Q: The target is FMN-binding protein: MLDKKLLEVLTSPPDAAVAIVTQGKDGPHVVNSWNSYAQITEDDKILFPAGRMNETEQNIRANNRVKMTICNREVQGISYKGTGFLVIGTAEFAAKGPDYDTVKAKFPWARAALAIKVESAEQTL

The starting nanobody, numbered sequentially along its chain, is: QLQLVESGGGLVQAGGSMRLSCAASRNIDDYTMGWHRQAPGKQRELVAKIGGSYIRYADSVKGRFTISRDNTKNTVYLQMNSLKVEDTAVYYCAARESSSKPIYWGQGTQVTVSS

In silico complex, binder last:
Amino acid sequence: MLDKKLLEVLTSPPDAAVAIVTQGKDGPHVVNSWNSYAQITEDDKILFPAGRMNETEQNIRANNRVKMTICNREVQGISYKGTGFLVIGTAEFAAKGPDYDTVKAKFPWARAALAIKVESAEQTL
Amino acid sequence: QLQLVESGGGLVQAGGSMRLSCAASRNIDDYTMGWHRQAPGKQRELVAKIGGSYIRYADSVKGRFTISRDNTKNTVYLQMNSLKVEDTAVYYCAARESSSKPIYWGQGTQVTVSS
């Protein structure tokens, strides 16, 4: 079960950029997605459609640990309206199976599902 | 510590309805709440979960079961309609404050659906 506030940040408008960080050979590699693209599975994985993300995929094969950040300016934070999360977990690229089918149904352009299993989520604001 | 106490289980005929309640020992405003179930010889499985406006159902219960919460009473509900024999299980209330913290579980309540 994911944090109530994290679920609110991920599933509420307005649309906001997600930053997804993987460990590359030459340091951190960063790509973007959107909270409107996020889908949450029954087992509490966060799915994103992947179009390109070739280096992200290669990095995950070598080291599946990922960090993700997301903010939402309309969700109540600790002191002000607007809050965000640092999510740490592990990732998988799925080119087939139920996670892929879930992503492909909503995003026909996707070549894979980027599935993030959450290990921790920290509210940062 | 957060404690969860389920009630409302029992025996019901197939096609019938039942409402489960889960009373929390303190405020649940910041908790994701849920219902899981375990049939004999099976693993515990998700039934439904609720955050704020976020609600998720297992496919096997979608359209038949409704999760809700009343934070003023620190209570979570599961309305079960069109019950099937396959719904027979022990039903557990679950609560989680943060993904970095453990899940709190209730003791469970037995639901038995007879044909």

A: All structures and binding changes here are predictions, not measurements.

Q: What do the binder substitutions G51→E and S99→V do?

A: Computed binding goes down sharply, with no reliable pose. Binder S99 hydrogen-bonds to target D3 through both backbone and side chain, and valine lacks the hydroxyl. Glutamate also adds bulk near target K4, so either substitution could be responsible.

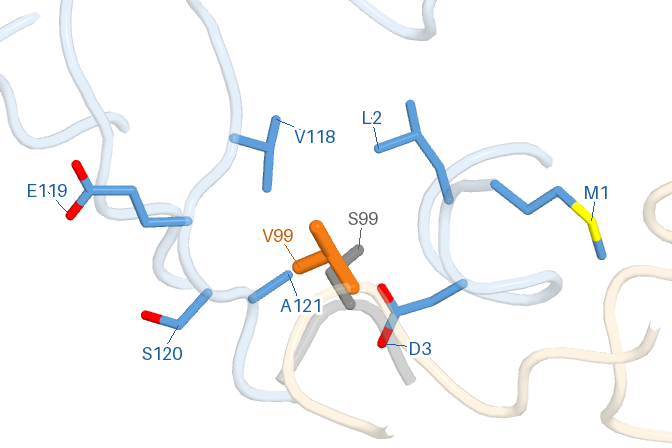
S99→V is overlaid on the earlier pose near target D3 and S120, with the old side chain gray, the new one orange and target residues blue. Only one of the repeated predictions is pictured each time, with dashes for its possible hydrogen bonds; only those that persist from model to model count as bonds in the text.

Q: How about G51→A with S53→K?

A: This variant ranks far worse than the start and cannot be placed confidently. Binder G51 grazes target K4, while S53 has no steady partner. Perhaps position 51 needs glycine's size or flexibility, though the added lysine may also matter.

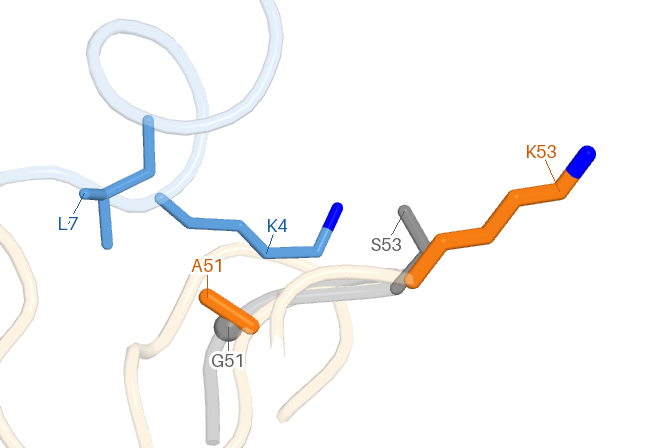
G51→A and S53→K appear with target K4 and L7.

Q: And Y54→A with S100→T?

A: It underperforms badly in silico, leaving the pose uncertain. The binder's Y54 ring rests against target L7, T11 and I40, a patch alanine probably cannot cover. Binder S100 only skims target E119 and S120, making it the weaker suspect.

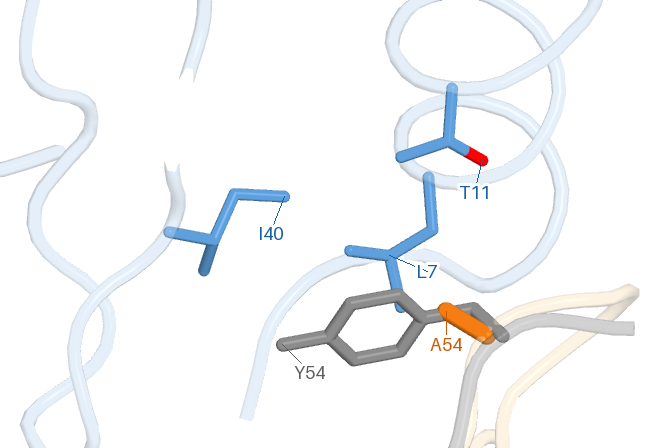
Y54→A is laid onto the earlier pose beside target L7, T11 and I40.

Q: What happens with G34→L and R96→Y?

A: The variant ranks far worse, and no dependable complex emerges. Binder R96 lies against target M1 and hydrogen-bonds to its backbone, with G34 close by. Tyrosine may forfeit that bond, or leucine may crowd the methionine.

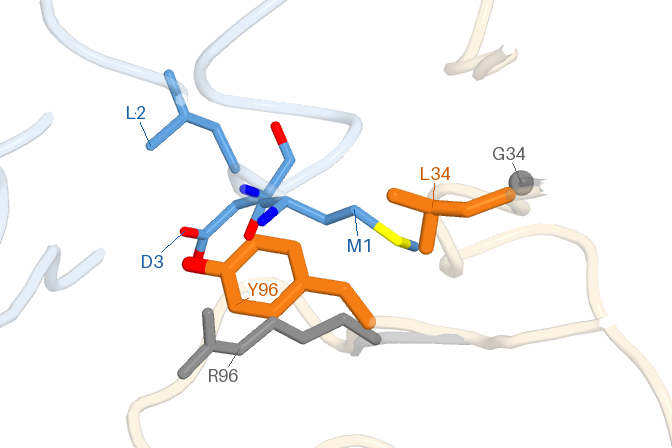
R96→Y and G34→L are overlaid on the earlier pose near target M1, L2 and D3.

Q: What about E97→L with S99→T?

A: Computed binding goes up, making this the running best. Binder T99 keeps both hydrogen bonds to target D3 and leans on target V118 instead of S120, plausibly helped by its extra methyl. L97 hardly touches D3 but removes a negative charge near it, so either substitution could contribute. Elsewhere, binder R96 loses its bond to target M1.

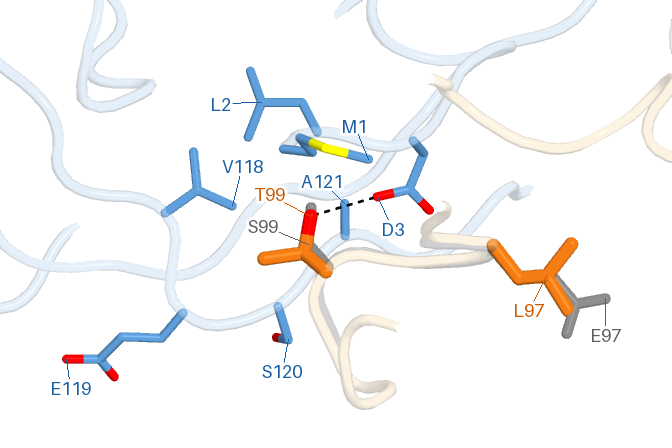
S99→T and E97→L appear with target D3, V118 and S120.

Q: Building on that pair, what does T99→L do?

A: It ranks far worse, without a trustworthy pose. Leucine is larger and has no hydroxyl to offer target D3, suggesting that hydrophobic contact near target V118 is not enough.

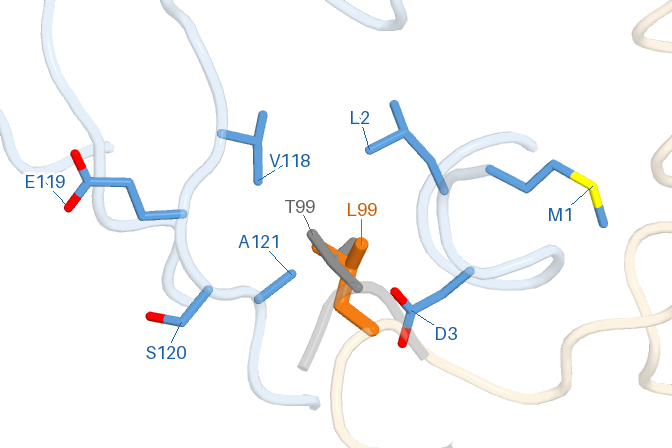
T99→L is shown beside target D3 and V118.

Q: And L97→H with T99→H?

A: Computed binding drops steeply, and the placement is unresolved. Histidine can hydrogen-bond, but its ring may not fit where binder T99 meets target D3 and V118. The effect of H97 cannot be separated out.

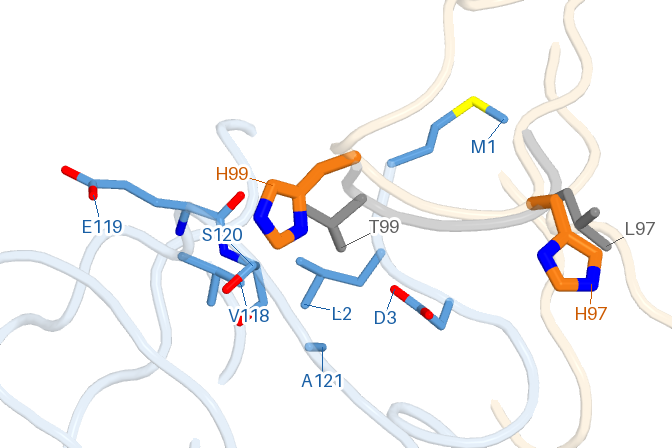
T99→H and L97→H are laid onto the earlier pose near target D3 and V118.

Q: How does R56→M fare?

A: It outperforms the running best in silico and is carried forward. The binder trades a salt bridge with target E42 for packing against T41 and E42, and binder K49 gains a hydrogen bond to the T41 backbone. Salt bridges carry a cost in lost hydration, so a flexible nonpolar chain may be worth more here.

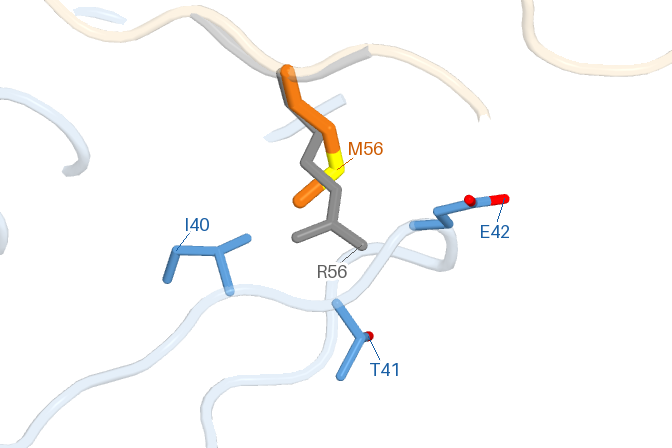
R56→M is shown with target I40, T41 and E42.

Q: What comes of M56→T with A95→M?

A: The pair ranks far worse and yields no convincing pose. Threonine may be too short to replace methionine against target T41 and E42. Alternatively, enlarging binder A95, which just brushes target M1, may cause crowding.

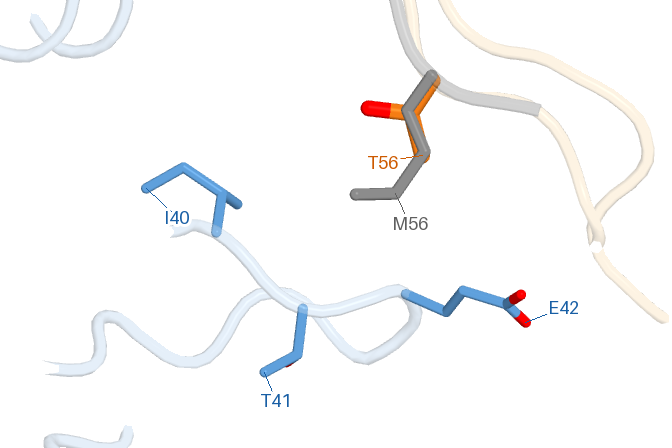
M56→T is overlaid on the earlier pose beside target I40, T41 and E42.

Q: What about T32→V with Y54→F?

A: Computed binding goes down. Each substitution removes a hydroxyl. Binder F54 still covers target L7, T11 and I40, whereas V32 touches target M1 and K4 but loses threonine's hydrogen bonds to the L2 and K4 backbone. That loss is the likelier cause, though a few other contacts also disappear.

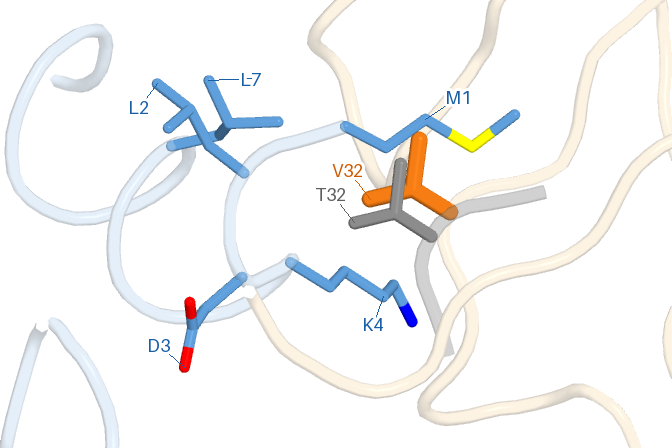
T32→V appears with target M1, L2 and K4.

Q: And Y31→A with L97→V?

A: It ranks about the same, so the running best stays. Before and after, binder position 31 only grazes target K4, and 97 only grazes target D3. Neither seems to need its larger side chain.

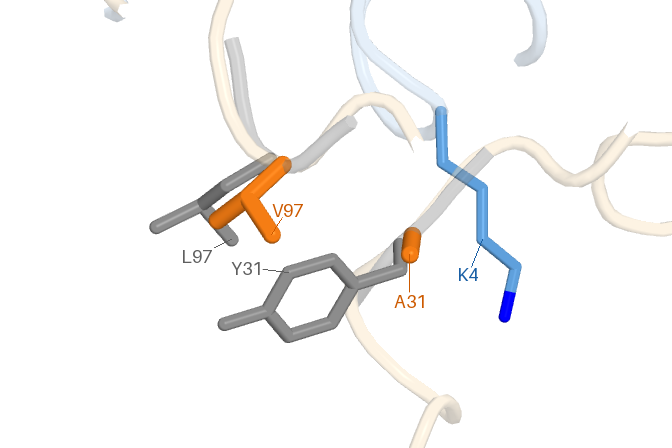
Y31→A and L97→V are shown with target K4.

Q: What does T32→E do alone?

A: Computed binding falls a long way, with no credible pose. Threonine fits against target M1 while bonding to the L2 and K4 backbone. Glutamate is longer, charged and normally unable to donate a side-chain hydrogen bond, probably a poor match for that spot.

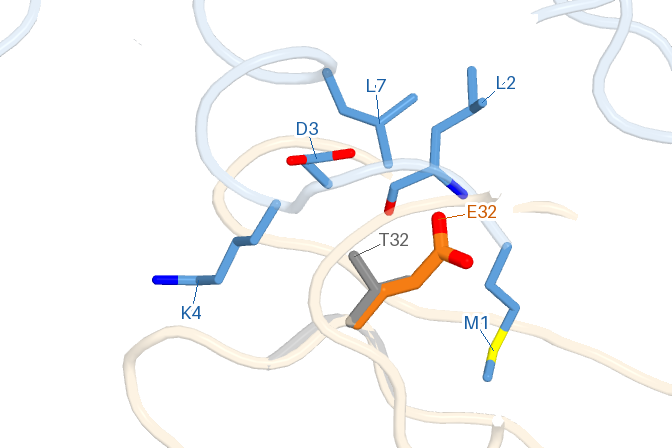
T32→E is laid onto the earlier pose near target M1, L2 and K4.

Q: How do K49→L and A95→G fare together?

A: They rank better and become part of the running best. Binder L49 keeps lysine's contact with target M1 but gives up its bonds to the T41 and E42 backbone and its salt bridge with D44. Binder R96 now pairs with D44 instead, and M56 extends to target I40. G95 still barely meets M1. Leucine may suit the nonpolar methionine, or glycine may let CDR3 adjust; neither is tested alone.

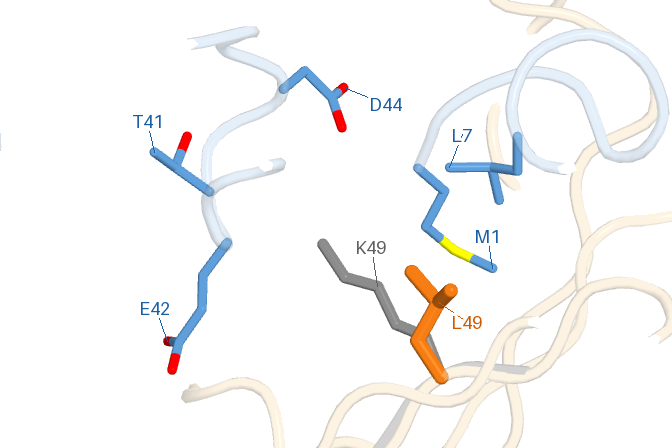
K49→L appears with target M1, T41, E42 and D44.

Q: From there, what about T32→Y with L97→R?

A: The variant underperforms heavily in silico and has no settled pose. An aromatic ring probably cannot reproduce threonine's close bonding to the target's L2 and K4 backbone. Arginine near target D3 may contribute too.

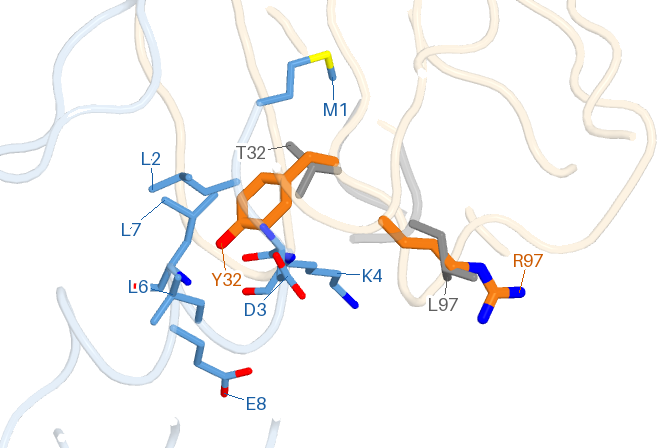
T32→Y and L97→R are overlaid on the earlier pose near target L2, D3 and K4.

Q: What does G51→R do?

A: It ranks far worse, with no reliable placement. A long, positive side chain replaces glycine next to the positive target K4, so crowding, repulsion and backbone strain are all plausible.

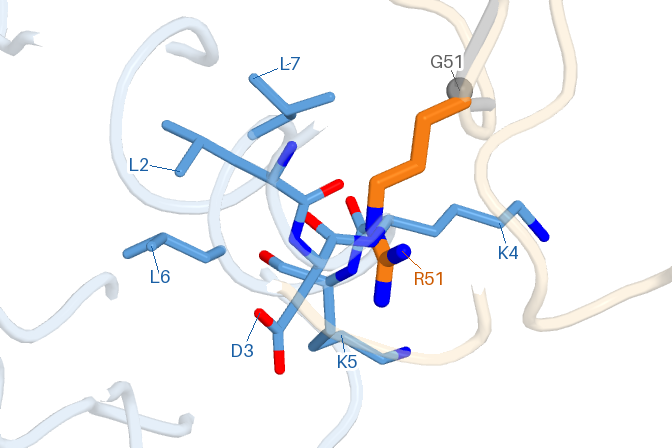
G51→R is laid onto the earlier pose beside target K4 and L7.

Q: And T32→V with G51→L?

A: Computed binding goes far down, and the complex is uncertain. Valine removes the hydroxyl that bonds to the target backbone, yet the earlier V32 variant keeps its pose. That casts suspicion on leucine and suggests binder position 51 resists even uncharged bulk.

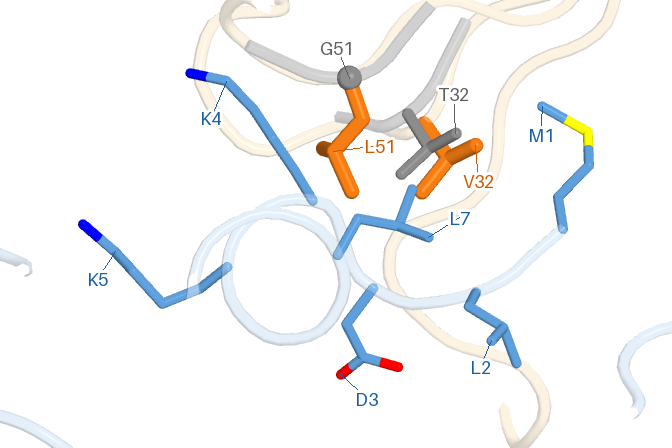
T32→V and G51→L are overlaid on the earlier pose near target M1, L2 and K4.

Q: What happens with A94→I and S98→K?

A: This pair ranks far worse, lacking a dependable pose. Binder A94 already touches target M1, so isoleucine may overfill the space. S98 only skims target D3, and the contacts do not reveal lysine's part.

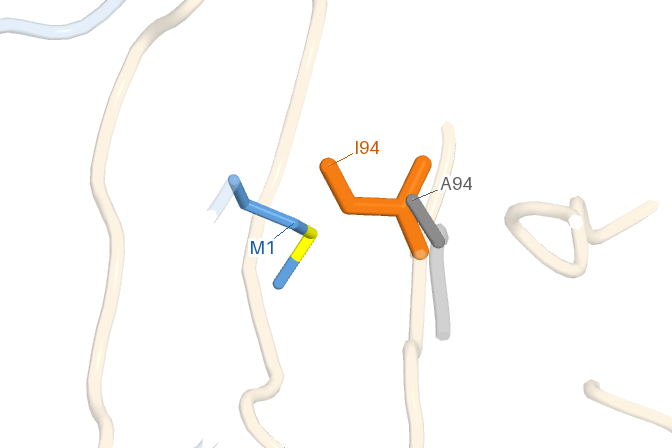
A94→I is shown beside target M1.

Q: How about Y54→N with M56→V?

A: It underperforms in silico by a wide margin. Binder N54 touches target L7 and E8 and hydrogen-bonds to T11 and S12, but leaves I40. Binder V56 keeps target I40 while losing T41 and E42. The new polar contacts, including binder H36 with target D43, apparently cannot repay the lost packing.

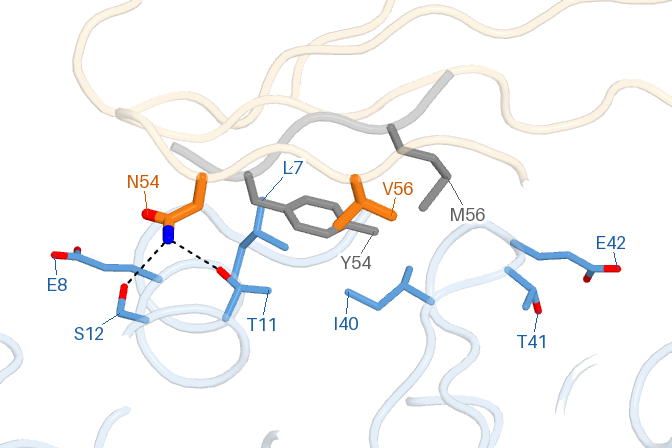
Y54→N and M56→V appear with target L7, T11, S12, I40 and E42.

Q: Which design ranks best overall?

A: The one carrying K49→L, R56→M, A95→G, E97→L and S99→T. It ranks far better than the start and has a confidently predicted interface: QLQLVESGGGLVQAGGSMRLSCAASRNIDDYTMGWHRQAPGKQRELVALIGGSYIMYADSVKGRFTISRDNTKNTVYLQMNSLKVEDTAVYYCAGRLSTSKPIYWGQGTQVTVSS

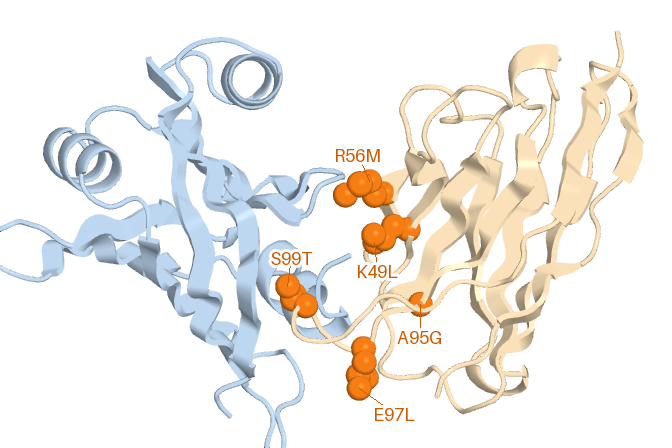
The whole complex shows the target in pale blue and the binder in pale orange, with side chains that differ from the start as orange spheres.

Q: What does this target want from a binder?

A: The predictions favor a close fit around its N-terminus. Target M1 is surrounded by binder T32, L49, A94, R96 and I103. Small hydroxyl-bearing side chains suit binder positions 32 and 99, where threonines bond to the target's L2 and K4 backbone and to D3, respectively.

Alongside, they favor an aromatic ring at binder 54 over target L7, T11 and I40, and methionine at 56 along target I40 to E42. Arginine at binder 96 links the target's M1 backbone and D44, while positions 31 and 97 appear to tolerate smaller side chains.

They disfavor replacing binder G51, enlarging 32 or 99 or removing their hydroxyls, shortening 54 and 56, and adding bulk at 34, 94 or 95 near target M1. The last two cautions rest only on paired substitutions.